# Fitting a minibinder to a Thiohalophilus methyltransferase

The binder covers a surface where a strand and its adjoining loop lie beside a helix, presenting nonpolar side chains bordered by charged ones. This surface belongs to methylated-DNA--[protein]-cysteine S-methyltransferase from Thiohalophilus.

Target sequence: MTISRFQITVPPGTLAVTLNGEVITGIDLHARPLQRLPAASRDAEKRVAAELAAYFVDAAAPLAWPLQFAGSDYQLRVWRALRAIPAGKVKTYGQLAAEIGGCAQAVGNACRQNPIPIYIPCHRVVARGGIGGFAGKTAGQPIRLKRWLLQHEGVVLTA

Starting binder, 66 residues: SGFFTDFFKRSPLYNFLPKDIAEAAVRELERLDKKYAGKGLSEAEYRKILRKVAGKYYVEPWDRNQ

Predicted complex (target, then binder):
């Protein structure tokens, strides 16, 4: 199997996407373009890039490309449940915990370890009193990206 | 202007793409607005077409951040 990586720069930042053969295994989020990481060149990479571009023009566009990810039994339960949250909807950490077991903190821990953000939409899980964290942070560039994604998806973050 | 052009211009990609690429996309979308005018397409059908066009005009801006 061939591991490849490419970057795509989108309005909120840069996504470094990792594939194993034809399937996505990782996405890393960056504020700026990366040195020495190429743009999409293989057919699979170009199709993933096109799917992401469609999402950034229209938040309802499907993100359906095959994924491959591994984790603990609990992490997998959380990540699979995240994939069921549609664009424009959110759940709290506590709501998700009530559905799949564990507690809000355990859900939050699994969200921080999300290998494929955006495709596994951990940004759609929020704290009861506000936006919560993203990529292990509660402020700064990561939280600005979470807010951007939710607003793009039509979520009203404050009442 | 029509549905395709209005939707694209409100999207995050319009101001993000290089001006010449965005203008080329707008020209194609204006043509499609005329082509589909009065055809009774649903919003979902319009959005499906728009997504395909967006993928065509995507620019990887490796060089543009210099």
């Amino acid at each position: 199997m061939t591991i490849s990586r490419f970057q795509i720069t989108v309005p909120p930042g840069t996504l470094a996407v990792t594939l194993n053969g034809e399937v996505i295994t990782g996405i890393d989020l960056h504020a700026r373009p990366l040195q020495r990481l190429p743009a999409a060149s293989r057919d699979a990479e170009k199709r993933v890039a096109a799917e992401l571009a469609a999402y950034f023009v229209d938040a309802a566009a499907p993100l359906a490309w095959p994924l491959q990810f591994a984790g603990s039994d609990y992490q997998l339960r959380v990540w699979r449940a995240l994939r069921a949250i549609p664009a424009g909807k959110v759940k709290t950490y506590g709501q998700l915990a009530a559905e799949i077991g564990g507690c809000a903190q355990a859900v939050g821990n699994a969200c921080r370890q999300n290998p494929i953000p955006i495709y596994i939409p951990c940004h759609r899980v929020v704290a009861r009193g506000g936006i919560g964290g993203f990529a292990g942070k509660t402020a700064g560039q990561p939280i600005r990206l979470k807010r951007w994604l939710l607003q793009h998806e039509g979520v009203v973050l404050t009442a | 202007s029509g549905f395709f052009t209005d939707f694209f211009k409100r999207s995050p990609l319009y101001n993000f793409l290089p001006k010449d690429i965005a203008e080329a996309a707008v020209r194609e979308l204006e043509r499609l607005d005329k082509k589909y005018a009065g055809k009774g397409l649903s919003e979902a059908e319009y959005r499906k077409i728009l997504r395909k066009v967006a993928g065509k005009y995507y620019v990887e801006p490796w060089d543009r951040n210099q």

All structures and outcomes here are computed predictions, and none comes from an experiment. Mutations are always in the binder, and each variant is built from and compared with the best design so far.

## Helix 4 and the target's strand

Problem: Tyr46 to Lys comes with Tyr58 to Ile. Tyr46 has no lasting contact, while Tyr58 rests against target Ile8 and Ala53. How does the pair fare?

Solution: It ranks better and is carried forward. Ile58 keeps the same partners, Lys46 finds none, and the binder shifts position. Neither mutation can be credited alone.

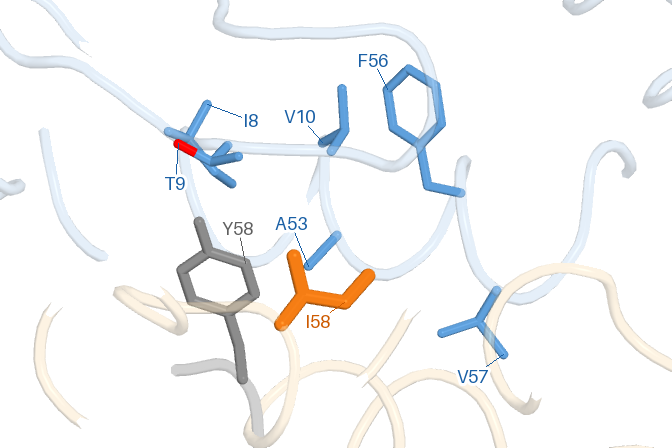
Tyr58 to Ile, with the old side chain gray, the new one orange, and target residues including Ile8 and Ala53 blue. Dashes in these pictures mark polar contacts in a single prediction; a bond that most other predictions lack is treated as absent in the text.

Problem: Binder Trp62 only grazes target Thr9. What follows from Trp62 to Tyr?

Solution: The variant ranks better and is kept. Tyr62 has no stable partner, though binder Pro12 regains a contact with target His152. The local contacts do not explain the gain.

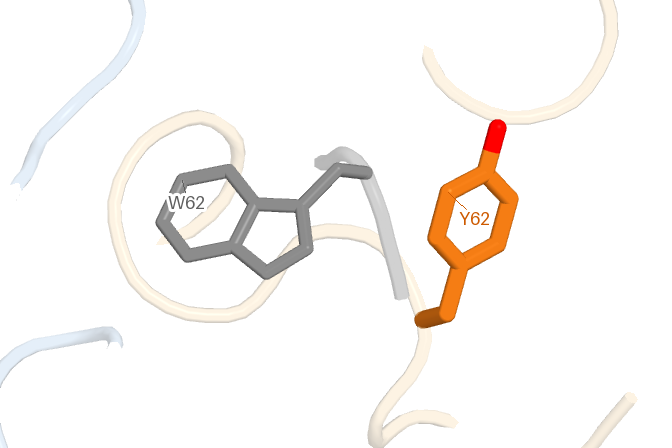
Trp62 to Tyr, with the old binder overlaid on the new pose and no target residue near enough to draw.

Problem: Ile58 touches target Ile8 and Ala53, while Asp63 has no regular partner. What do Ile58 to Ala and Asp63 to Glu do?

Solution: Together they rank worse. Ala58 merely brushes target Ala53, as Glu63 does target Ala39. Reduced nonpolar coverage at position 58 is a plausible cause, though not isolated.

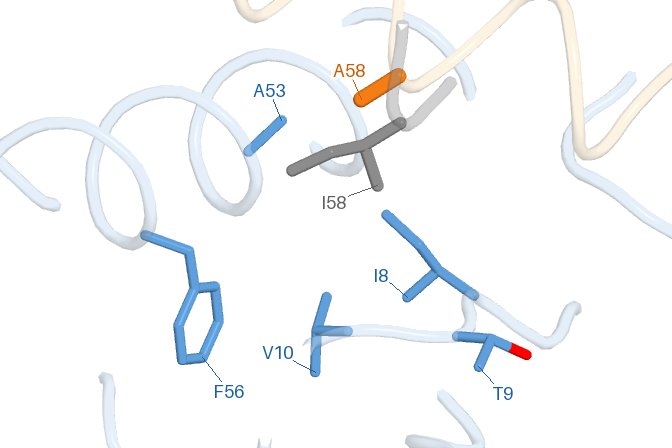
Ile58 to Ala, beside target Ile8 and Ala53.

## Around target Pro11, Val57 and Asp58

Problem: Phe7 lies against target Asp58, and Phe16 against target Thr9, Val10 and Pro11. How do Phe7 to Trp and Phe16 to Tyr compare?

Solution: This variant ranks worse. Trp7 retains its partner, while Tyr16 hydrogen-bonds to the target's Val10 backbone but leaves Thr9. The new bond may not repay the cost of shielding a hydroxyl from water, but either mutation could be responsible.

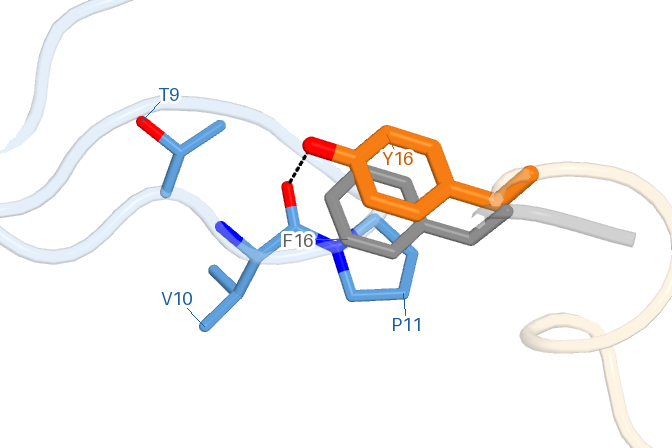
Phe16 to Tyr, with target Thr9, Val10 and Pro11.

Problem: Arg51 touches target Ala54 and Ala61 and forms a salt bridge with target Asp58. What about Arg51 to Tyr?

Solution: It ranks worse. Tyr51 keeps those neighbours, but a hydrogen bond replaces the salt bridge. In this setting, losing the charge pairing probably costs more than the ring returns.

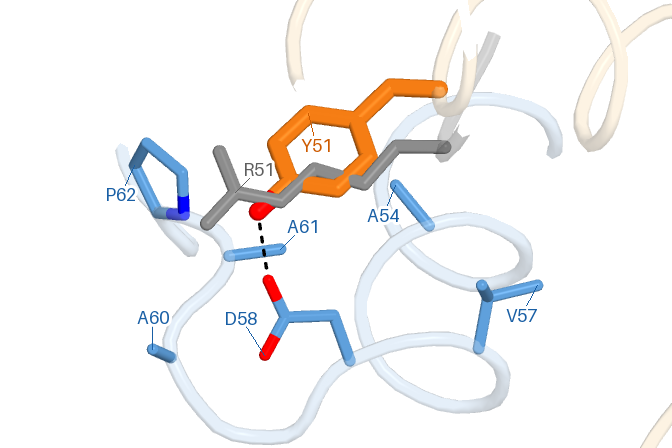
Arg51 to Tyr, near target Ala54, Asp58 and Ala61.

Problem: The ring of Phe7 meets target Asp58. Where does Phe7 to Arg rank?

Solution: Far worse. Despite its complementary charge, Arg7 settles on no target residue. A flat, nonpolar ring seems to seat helix 1 in a way that a flexible, charged chain cannot.

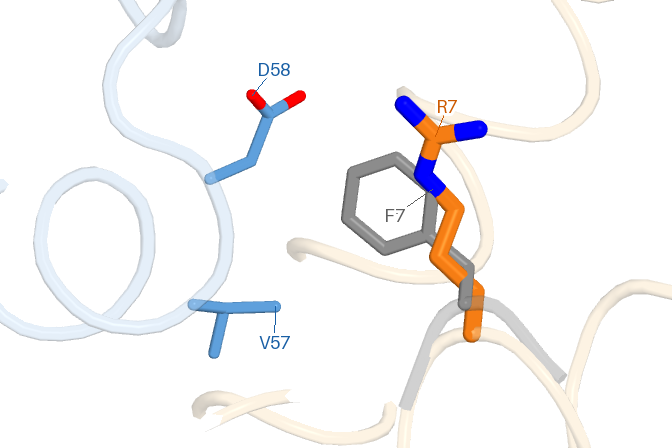
Phe7 to Arg, with target Val57 and Asp58.

Problem: Binder Ala54 sits against target Val57. What is the effect of Ala54 to Arg?

Solution: The design ranks far worse, and the binder can no longer be placed reliably. Arginine probably has no room where a methyl group fitted.

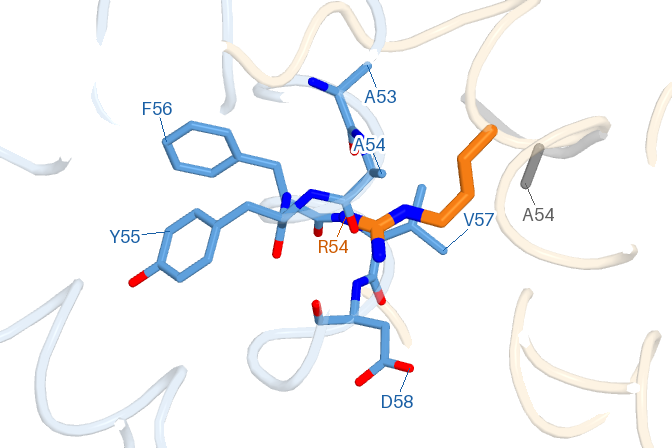
Ala54 to Arg, overlaid on the earlier pose near target Ala53, Val57 and Asp58.

Problem: Phe16 covers target Thr9, Val10 and Pro11, and Arg47 forms a salt bridge with target Asp58. How do Phe16 to Asn and Arg47 to Gln fare?

Solution: They rank far worse, leaving the bound arrangement uncertain. Losing the ring, the charge or both may be the cause; this variant cannot separate them.

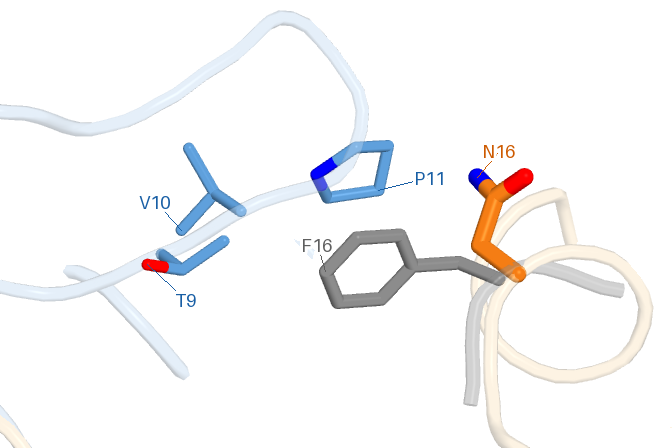
Phe16 to Asn, overlaid on the earlier pose beside target Thr9, Val10 and Pro11.

Problem: Arg51 pairs with target Asp58 and touches the nearby alanines, while Ile58 meets target Ile8 and Ala53. What happens with Arg51 to Tyr plus Ile58 to Tyr?

Solution: The combination ranks better and becomes the best design so far. Tyr51 again hydrogen-bonds to target Asp58. Tyr58 bonds to the target's Thr9 backbone and lies against its Ala49 and Ala53, while binder Phe7, Phe8 and Ser11 reach target Val57. Because Tyr51 alone ranks worse, restoring Tyr58 makes the difference here, perhaps by linking strand and helix. The first variant improved while losing Tyr58, so its value may depend on context.

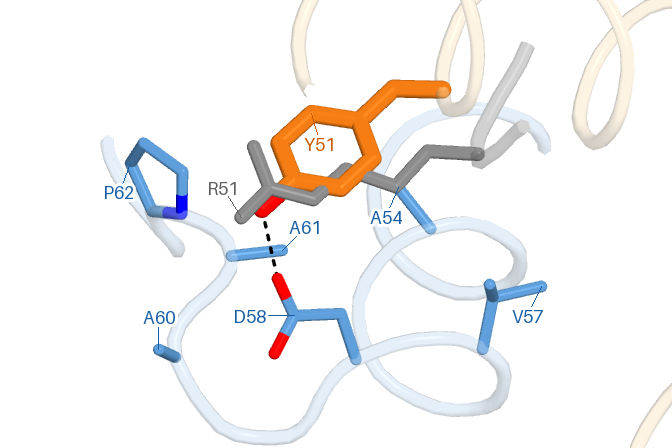
Arg51 to Tyr, among target Ala54, Val57, Asp58 and Ala61.

## The binder's C-terminal edge

Problem: Tyr62 now hydrogen-bonds to the backbone of target Gln7, and both it and binder Gln66 touch target Ala39. What comes of Tyr62 to Thr with Gln66 to Ile?

Solution: The ranking is about the same, and neither is kept. Both positions lose their contacts, which suggests that these contribute little.

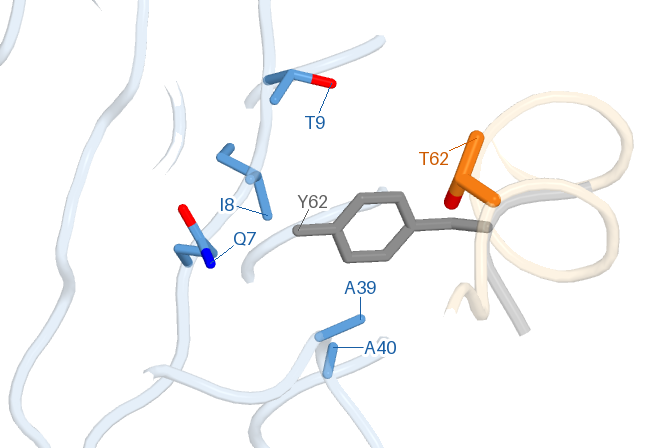
Tyr62 to Thr, with target Gln7, Ile8 and Ala39.

Problem: Asp63 forms a salt bridge with target Lys46. How does Asp63 to Glu rank?

Solution: About level, so Asp63 stays. Glu63 still touches the lysine but loses the bridge, which may be worth little if exposed to water.

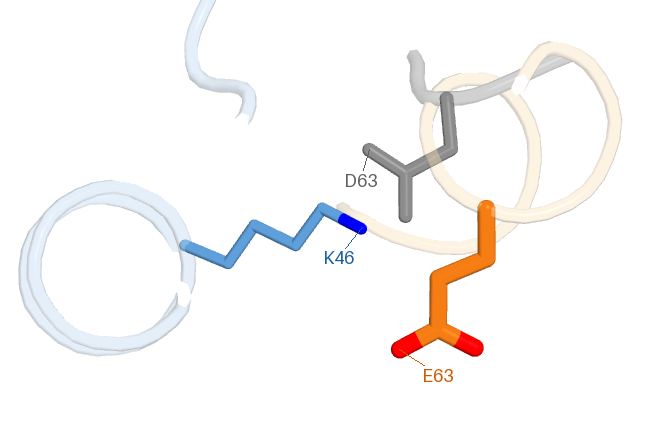
Asp63 to Glu beside target Lys46, with the old binder overlaid on the new pose.

Problem: Pro61 has no persistent contact with the target. What does Pro61 to Phe do?

Solution: It ranks better and is carried forward. Phe61 only skims target Thr9, but binder Tyr62 gains a hydrogen bond to target Glu45. Proline lacks the backbone hydrogen that helices use for bonding, so replacing it may steady this end of helix 4.

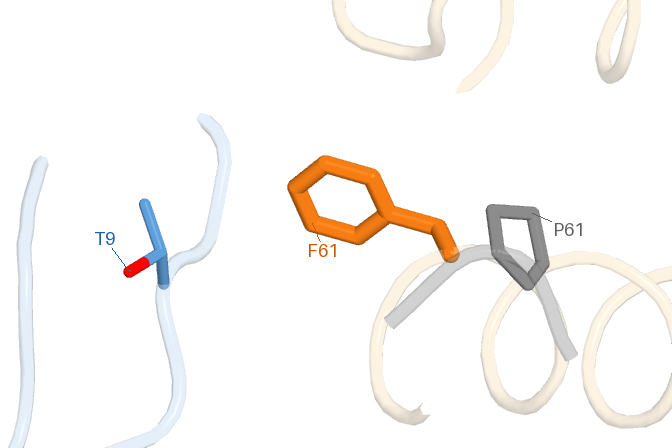
Pro61 to Phe, near target Thr9.

Problem: Tyr62 hydrogen-bonds to target Glu45. What is the result of Tyr62 to Phe?

Solution: The rank hardly moves, and Tyr62 remains. Phe62 nestles among target Phe6, Ile8, Glu45, Lys46 and Ala49, apparently trading the bond for packing of similar worth.

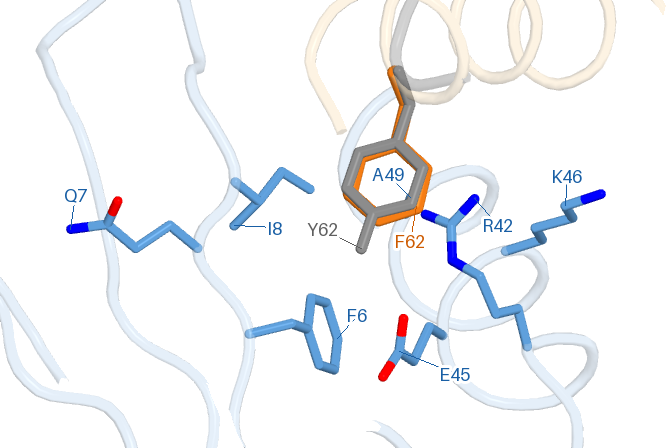
Tyr62 to Phe, with target Phe6, Ile8, Glu45, Lys46 and Ala49.

## The central patch and its borders

Problem: Leu50 leans on target Val57. How does Leu50 to Phe fare?

Solution: It ranks far worse. Phe50 still reaches the valine, but binder Phe7 and Ala54 lose it. The bulkier ring probably crowds them away.

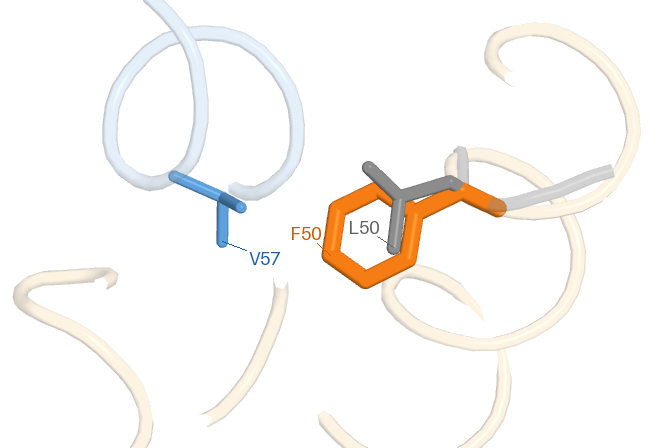
Leu50 to Phe, beside target Val57.

Problem: Pro12 meets target Pro11, Trp148 and His152, and Asp63 forms salt bridges with target Arg42 and Lys46. What follows from Pro12 to Leu and Asp63 to Asn?

Solution: The pair ranks worse. Leu12 keeps its neighbours and adds a backbone hydrogen bond with target Phe56, while Asn63 only grazes target Lys46. Lost rigidity or lost charge could account for the drop.

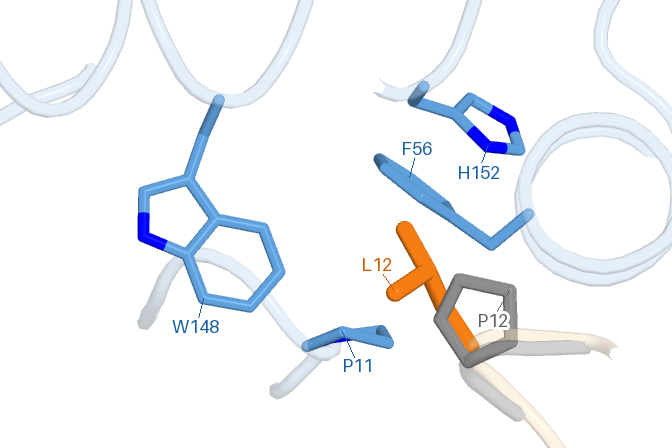
Pro12 to Leu, with target Pro11, Phe56, Trp148 and His152.

Problem: Phe4 has no settled partner, and Tyr62 bonds to target Glu45. Where do Phe4 to Met and Tyr62 to Trp leave the design?

Solution: Ranked much as before, so neither is adopted. Met4 stays unengaged, while Trp62 touches the target's Phe6, Glu45 and Lys46 and bonds to its Gln7 backbone. Position 62 again looks tolerant.

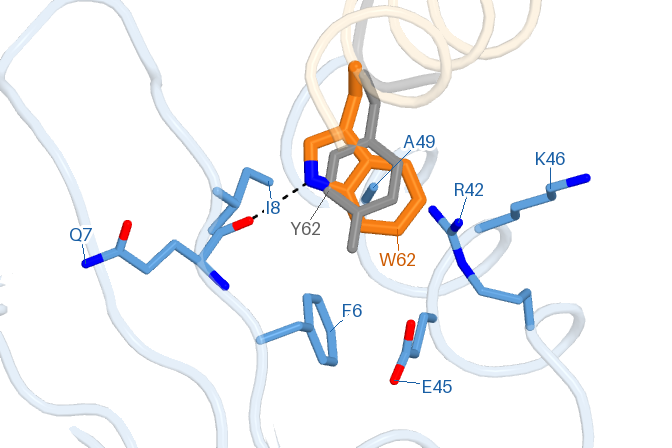
Tyr62 to Trp, near target Phe6, Gln7, Glu45 and Lys46.

Problem: Phe7 covers target Val57 and Asp58, and Arg47 forms a salt bridge with that aspartate. What about Phe7 to Tyr with Arg47 to Gln?

Solution: The variant ranks about the same and is not kept. Tyr7 holds both contacts and adds a hydrogen bond to target Asp58, which Gln47 scarcely reaches. The bond may offset the lost bridge, or the bridge may matter little.

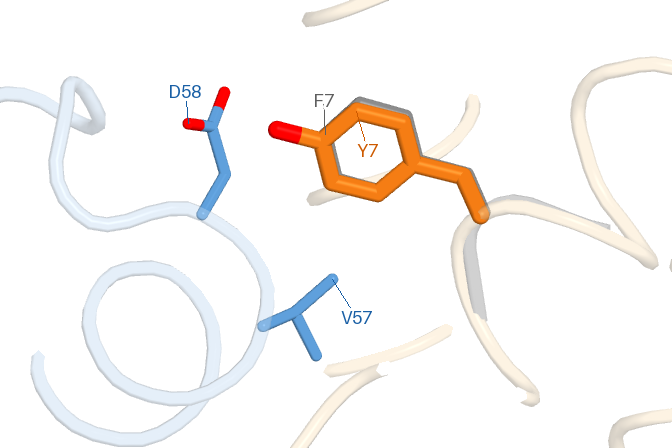
Phe7 to Tyr, with target Val57 and Asp58.

## The whole interface

The overall best design ranks far better than the start, and its interface is predicted with confidence. It carries Tyr46 to Lys, Arg51 to Tyr, Pro61 to Phe and Trp62 to Tyr, with tyrosine restored at position 58.

Final sequence: SGFFTDFFKRSPLYNFLPKDIAEAAVRELERLDKKYAGKGLSEAEKRKILYKVAGKYYVEFYDRNQ

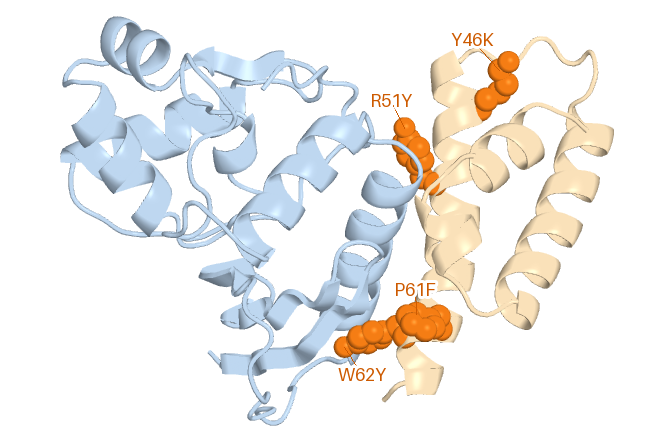
The final complex, with the target pale blue, the binder pale orange, and side chains that differ from the start as orange spheres.

The predictions favor a snug, mostly nonpolar enclosure around target Val57, formed by binder Phe7, Phe8, Ser11, Leu13, Leu50 and Ala54. They favor a ring at position 7, leucine at 50 and a small side chain at 54. Binder Pro12 and Phe16 cover the region around target Pro11 and seem worth preserving, although each is changed only alongside another mutation.

On helix 4, the favored pair is Tyr51 with Tyr58, whose rings cover target alanines while hydrogen-bonding to target Asp58 and the Thr9 backbone. Phenylalanine is preferred over proline at 61. Position 62 accepts varied side chains in the later designs, and 63 accepts either acid.

The choices to avoid, by these predictions, are arginine at binder positions 7 or 54, phenylalanine at 50, and Tyr51 without Tyr58.